Researcher: The target is a thermonuclease family protein from Roseobacteraceae: MVDGDTLWLGRIKVRLNGIDAPERGQPRFAAATRALRDVTRGQVVTRRLNGEKSYDRYIGSCFVGSVDVAAFVIASGNALDCARYSGGRYRSLETQEARRYITQAPYC

The starting design is an 82-residue minibinder: QEHEKEEKKEKEKEKEEREERFQRVMGRLFRYFIEEIKRELKRNGGKDSRKARREAYREMRNFANFFNRFRRRAKKEEEEEQ

Predicted starting complex, target first:
Amino acid sequence: MVDGDTLWLGRIKVRLNGIDAPERGQPRFAAATRALRDVTRGQVVTRRLNGEKSYDRYIGSCFVGSVDVAAFVIASGNALDCARYSGGRYRSLETQEARRYITQAPYC
Amino acid sequence: QEHEKEEKKEKEKEKEEREERFQRVMGRLFRYFIEEIKRELKRNGGKDSRKARREAYREMRNFANFFNRFRRRAKKEEEEEQ
């Protein structure tokens, strides 16, 4: 497990598209990392990659069953929607707690 | 006896707070999931509503399975703490 918007699946690293999780050193970094671990731990994770790569990461979405793991992390109060890349897909999942403690990345 | 009773109440309060937080998270996620299904149904324009309805039920069942698995793990972890 890397952080709240990036995870290892086998030998590949997947960056979850459209989610803005706290970076190391920011508030709620550990909580976001735990949320992603908790939703994926012990489960079959299905990936849907969009064909893009960012350095050493594939870009896409991951699911446990039909549940988008990025949606879970945001719903748990531990990340924000990244509208530039999501088109606003996750906006309704944001909590006031997340908005209060998470500073959105400038590229969102 | 008094101290043991207070400790038991505190543990029960913590358990209730975890359950309330879990329900809030799942409620938000469920509403999002329902809205995604509604958008899918609108995109189909109602022309193949039987197929769209079967898909929606399948997705709802998958969400219920997710909810139950996640809840069972949380309960198992609570039991190990006791």

Where do they meet?

Modeller: The binder's first helix lays Val25, Leu29 and Tyr32 across a largely hydrophobic target patch that includes Ala71, Phe72, Ala75, Tyr90 and Leu93. Its second helix sets Phe66 and Phe70 against target Val39, Val64, Val67 and Phe72, with polar contacts nearby. All structures and outcomes here are computed, not measured.

Researcher: Each candidate is compared with the parent, the best design so far. What does E59T in the second helix do?

Modeller: It is predicted to impair binding. Glu59 only grazes target Ser66, whereas threonine rests against it, and binder Leu29 gains contact with target Ala75. These contacts don't explain the setback.

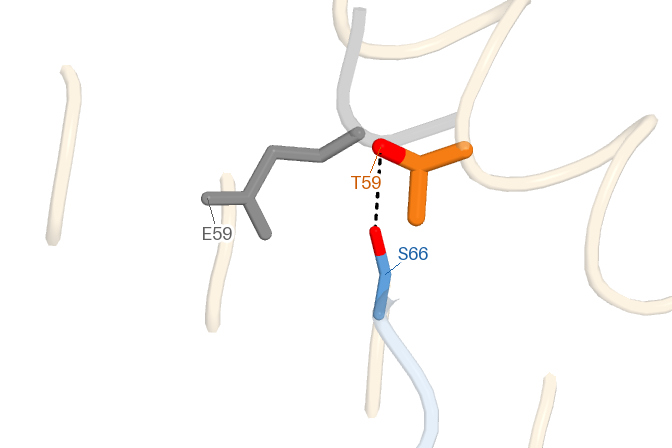
E59T beside target Ser66, with the old side chain gray, the new one orange and target residues blue. Only one of the repeated predictions is pictured each time, with dashes for its possible hydrogen bonds; some don't hold up in repeat predictions, and the text doesn't count them.

Researcher: And R21H, in the first helix?

Modeller: Predicted binding is essentially unchanged. Arg21 has no lasting target contact, and histidine merely brushes target Ser76, probably too lightly to matter.

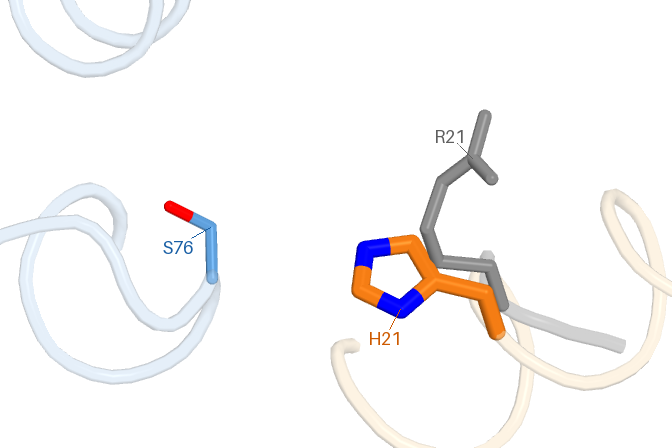
R21H beside target Ser76.

Researcher: What about R28Y, L29M and Y32V together?

Modeller: They leave predicted binding about level, although the binder shifts. Tyr28 trades target Thr95 for Ala71, Leu93 and a hydrogen bond to the Asp68 backbone. Met29 moves from target Ala71 and Phe72 to Val67, while Val32 leaves the Arg89 and Tyr90 area for Ser66 and Val67. The second helix loses hydrogen bonds, so gains and losses may cancel.

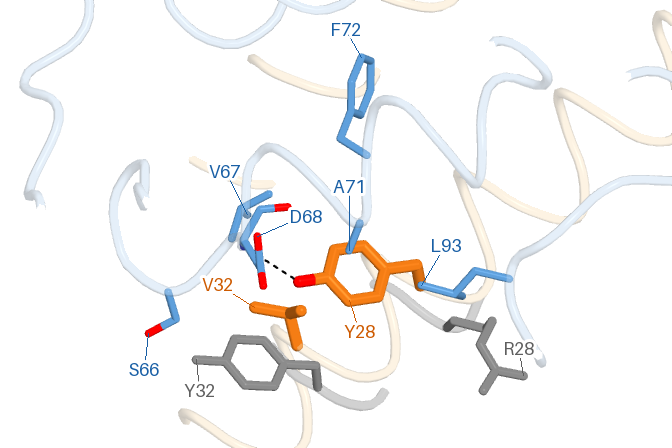
R28Y and Y32V near target Ser66, Val67, Asp68, Ala71 and Leu93, with the old binder laid onto the new pose.

Researcher: How do K42R, N62S and N68R fare?

Modeller: This candidate is predicted to improve binding and becomes the parent. Binder positions 42 and 68 make no regular target contact before or after. Asn62 hydrogen-bonds to target Ser66; the shorter serine bonds to that residue's backbone, and binder Glu59 settles against it too. A closer fit to this loop is plausible, but no edit can be credited alone.

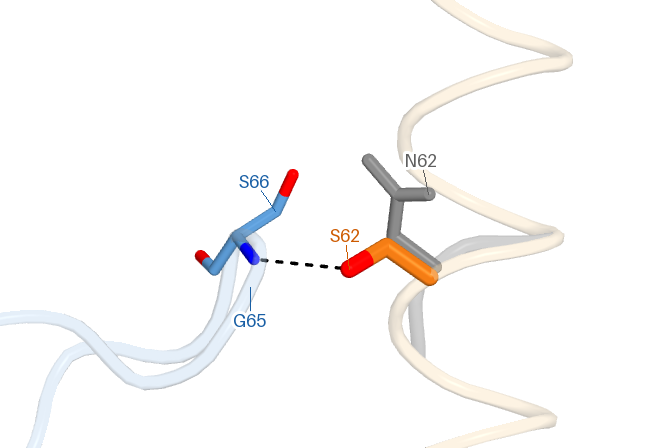
N62S beside target Gly65 and Ser66.

Researcher: What happens with F70Q?

Modeller: It is predicted to impair binding severely. Phe70 lies against target Asp38, Val39 and Phe72. Glutamine gives up that packing for a hydrogen bond to the Asp38 backbone, and binder Ser62 loses its bond to the loop. A polar amide seems a poor cover for this hydrophobic surface.

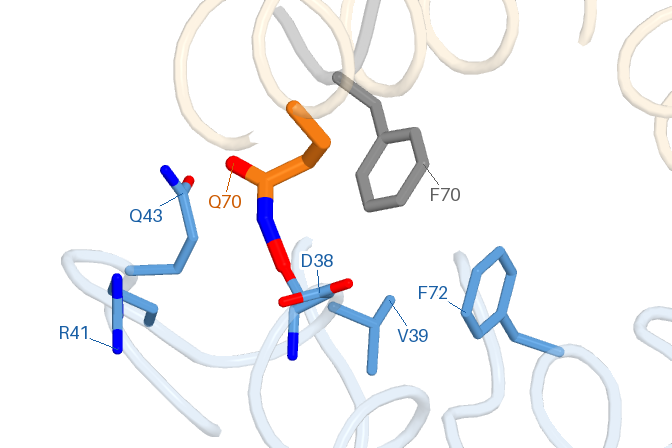
F70Q among target Asp38, Val39 and Phe72.

Researcher: And E59D, F63I and R69K?

Modeller: Together they are predicted to impair binding. Asp59 hydrogen-bonds to target Ser66, and Ile63, like the phenylalanine, only skims the loop. Lys69 loses the arginine's hydrogen bond and packing with target Gln43. That loss may contribute, though it isn't isolated.

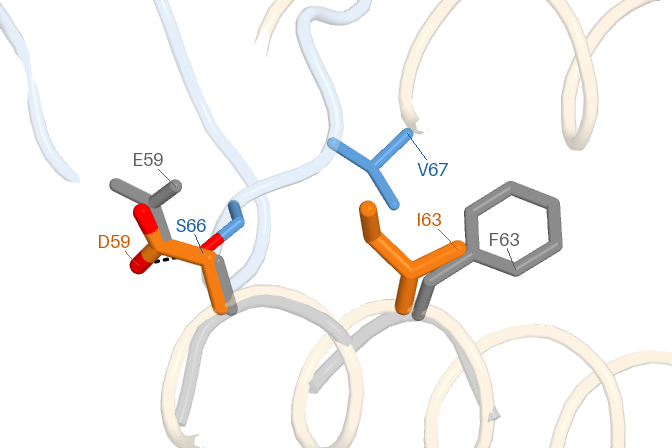
E59D and F63I beside target Ser66 and Val67.

Researcher: What does E59T do on the current parent?

Modeller: Here it is predicted to impair binding greatly. Either side chain touches target Ser66, but binder Arg73 loses its hydrogen bonds to the backbone of target Asp38 and Arg41, and binder Arg28 leaves target Leu93. Threonine's branched side chain is less suited to helices, which might unsettle the fit on both parents.

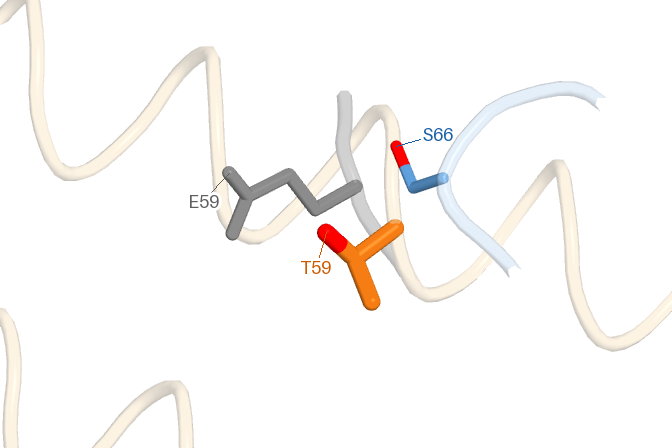
E59T beside target Ser66.

Researcher: How about F33M, in the first helix?

Modeller: It makes little predicted difference. Methionine touches target Ser66 more lightly than phenylalanine, while the backbone of binder Glu59 gains a hydrogen bond there. The ring appears dispensable when another sizeable hydrophobic group replaces it.

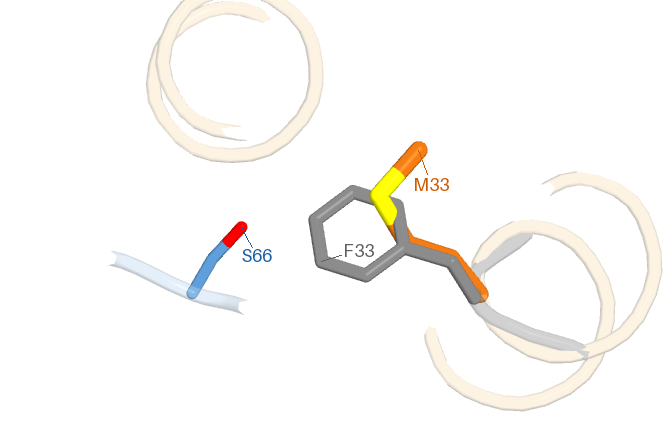
F33M beside target Ser66.

Researcher: What comes of R28Y, Y32M and F33Y?

Modeller: They are predicted to impair binding sharply, and the binder can no longer be placed reliably. In the parent, Arg28 lies along target Ala75, Leu93 and Thr95, Tyr32 spans Ala71, Arg89, Tyr90 and Leu93, and Phe33 meets Ser66. Disturbing them together may be too much, though an earlier candidate tolerates Tyr28 and the loss of Tyr32.

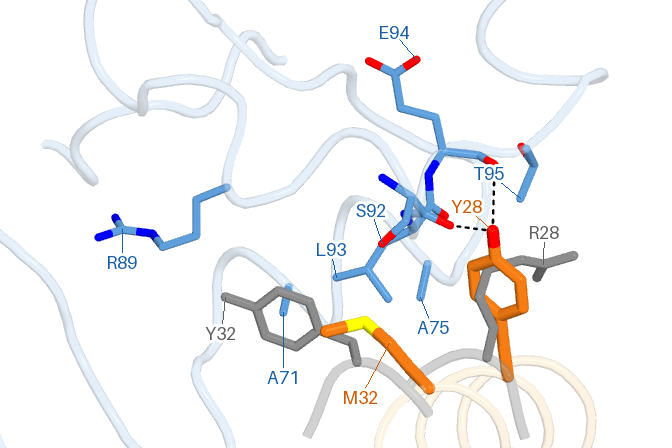
R28Y and Y32M near target Ala71, Ala75, Arg89, Leu93 and Thr95.

Researcher: And R73Q, in the second helix?

Modeller: Binding is predicted to stay much the same. Glutamine keeps the hydrogen bond to the target's Asp38 backbone and loses the one to Arg41. It also removes a positive charge beside Arg41, which may compensate.

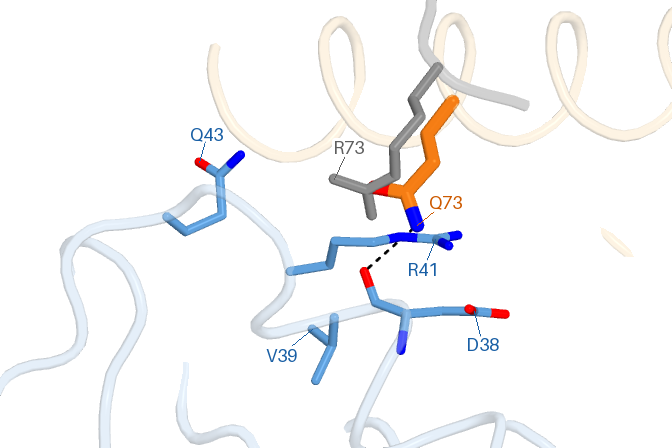
R73Q near target Asp38 and Arg41.

Researcher: What about V25L, L29F and F70L?

Modeller: The combination is predicted to impair binding markedly. Leu25 adds contact with target Phe72, and Phe29 trades Ala75 for Val67. Leu70 keeps Phe72 but loses Asp38 and Val39. The bulkier first helix may fit less well, or leucine may reach too little of the patch; a new salt bridge from binder Glu36 to target Arg89 doesn't make up for it.

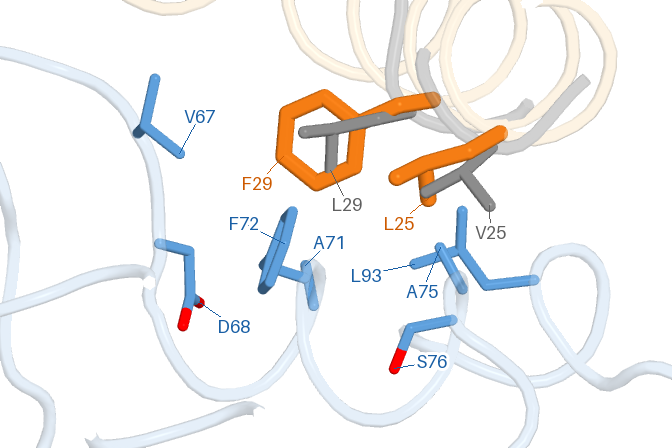
V25L and L29F near target Val67, Ala71, Phe72, Ala75 and Ser76.

Researcher: How does F33N do?

Modeller: This edit is predicted to impair binding. Asparagine replaces the ring's packing with hydrogen bonds to target Ser66, but binder Arg28 comes away from target Ala75, Leu93 and Thr95. Given methionine's result, hydrophobic bulk here may help seat the helix.

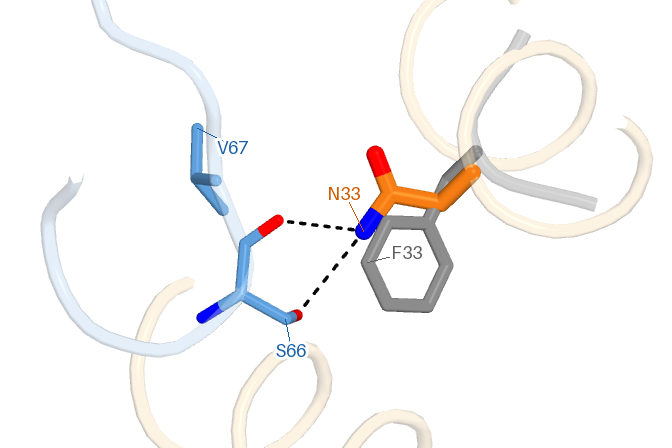
F33N beside target Ser66 and Val67.

Researcher: And F33P?

Modeller: Proline is predicted to impair binding drastically, leaving the binding position uncertain. Besides removing the ring that meets target Ser66, it cannot donate a backbone hydrogen bond and probably distorts the helix.

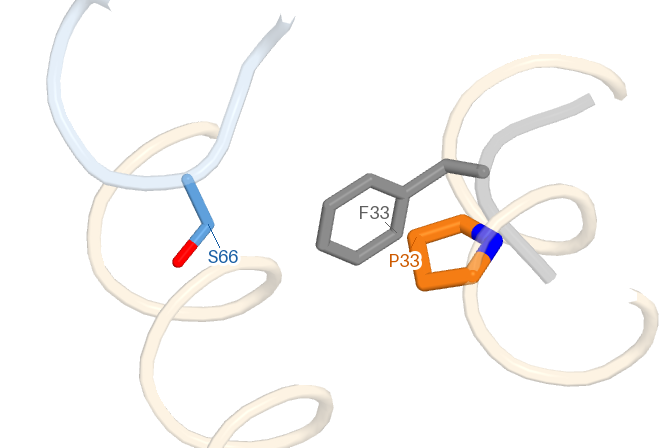
F33P near target Ser66, with the variant laid onto the parent's pose.

Researcher: What do L29A, E36D and F66L give?

Modeller: They are predicted to impair binding heavily, with no dependable arrangement of the complex. The parent's Leu29 covers target Ala71, Phe72 and Ala75, its Phe66 covers Val39, Val64 and Val67, and its Glu36 just reaches Arg89. Shrinking hydrophobic side chains on both helices is a likely cause.

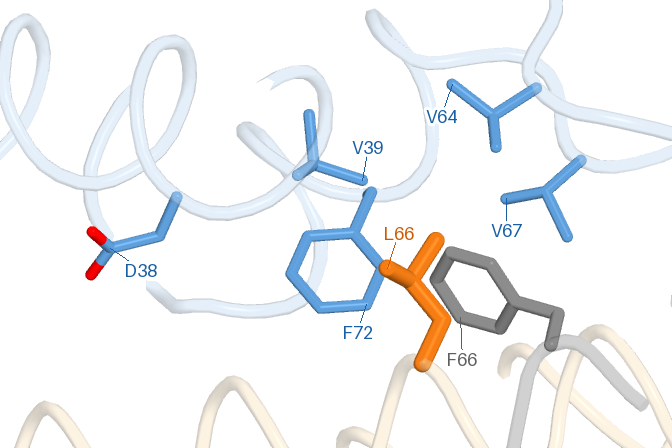
F66L near target Val39, Val64, Val67 and Phe72.

Researcher: And L29I, Y32N and E36D?

Modeller: These too are predicted to impair binding badly, and how the binder sits is unclear. Isoleucine changes the shape facing target Phe72, asparagine lacks the tyrosine's broad surface for Tyr90 and Leu93, and aspartate has less reach toward Arg89. Their separate effects are unknown.

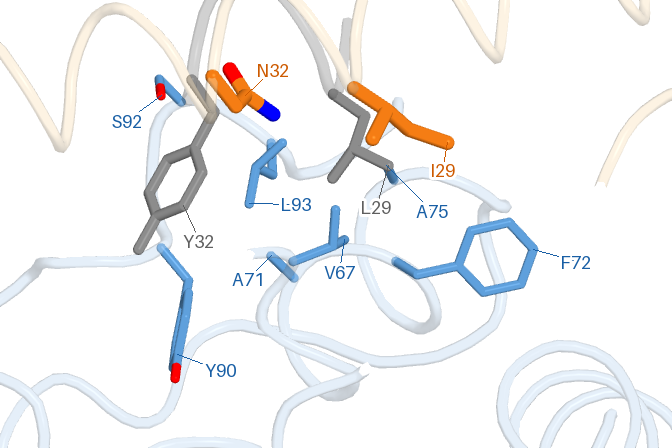
L29I and Y32N near target Ala71, Phe72, Tyr90 and Leu93, with the variant laid onto the parent's pose.

Researcher: What does F70M do?

Modeller: It is predicted to improve binding, and is carried forward. Methionine keeps target Val39 and Phe72 while leaving Asp38, although binder Glu77 loses its salt bridge to target Arg41. A flexible, unbranched hydrophobic chain may fit better than the ring, and it retains the Val39 contact that glutamine and leucine lack.

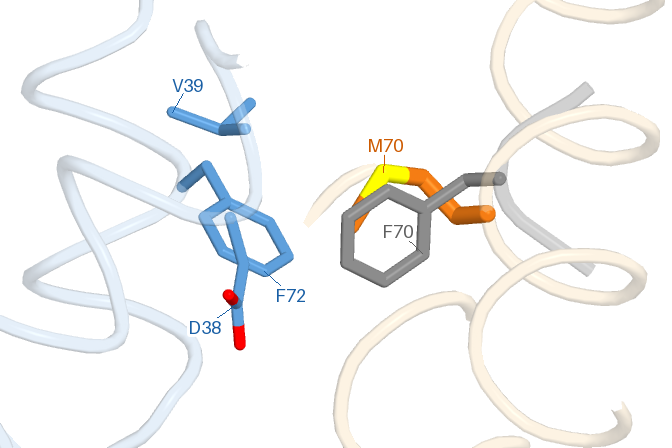
F70M among target Asp38, Val39 and Phe72.

Researcher: How about E59T, R61E and M70Q?

Modeller: This set is predicted to impair binding substantially. Thr59 still touches target Ser66, and position 61 stays clear of the target. Gln70 keeps target Phe72 but loses Val39, and binder Met26 leaves Phe72. Thr59 and Gln70 are each unfavorable alone on earlier parents, so both may contribute.

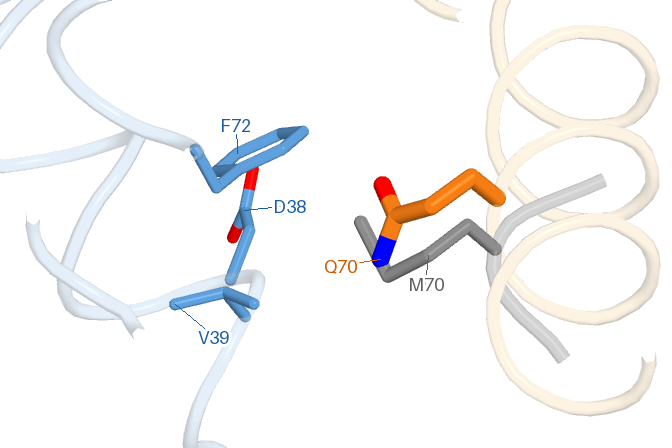
M70Q among target Asp38, Val39 and Phe72.

Researcher: And K51A, in the second helix?

Modeller: No appreciable change in binding is predicted. Neither lysine nor alanine makes sustained contact with the target, so the parent stays.

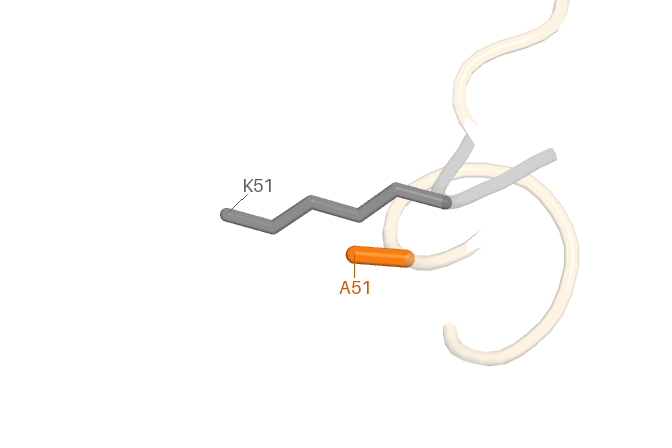
K51A, with no target residue close enough to be drawn.

Researcher: Which design comes out best overall?

Modeller: The one carrying K42R, N62S, N68R and F70M. It is predicted to bind far better than the start, with a confidently modelled interface. Its sequence is: QEHEKEEKKEKEKEKEEREERFQRVMGRLFRYFIEEIKRELRRNGGKDSRKARREAYREMRSFANFFRRMRRRAKKEEEEEQ

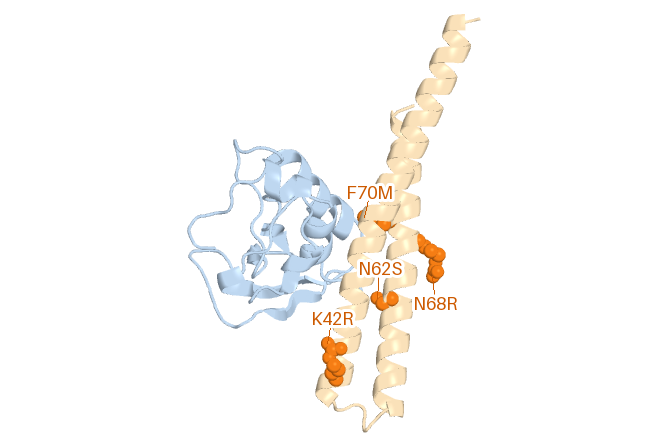
The final complex, with the target pale blue, the binder pale orange and side chains that differ from the start as orange spheres.

Researcher: So what does this target want from a binder?

Modeller: The predictions favor hydrophobic cover around target Phe72 and Val39, supplied by binder Val25, Met26, Leu29, Phe66 and Met70, with Tyr32 reaching toward target Tyr90 and Leu93. The clearest single-edit preferences are methionine at binder position 70 and phenylalanine or methionine at 33. At the edges, they favor keeping Glu59 and Ser62 by the target's Ser66 loop and Arg69 by its Gln43, though support for the last two comes from combined edits. Binder positions 21, 51 and 73 tolerate the replacements tried.

They disfavor Thr59, Gln70, Asn33 and Pro33, and most attempts to reshape several hydrophobic contacts at once. At positions 33 and 70, a new hydrogen bond is not predicted to repay the packing it displaces.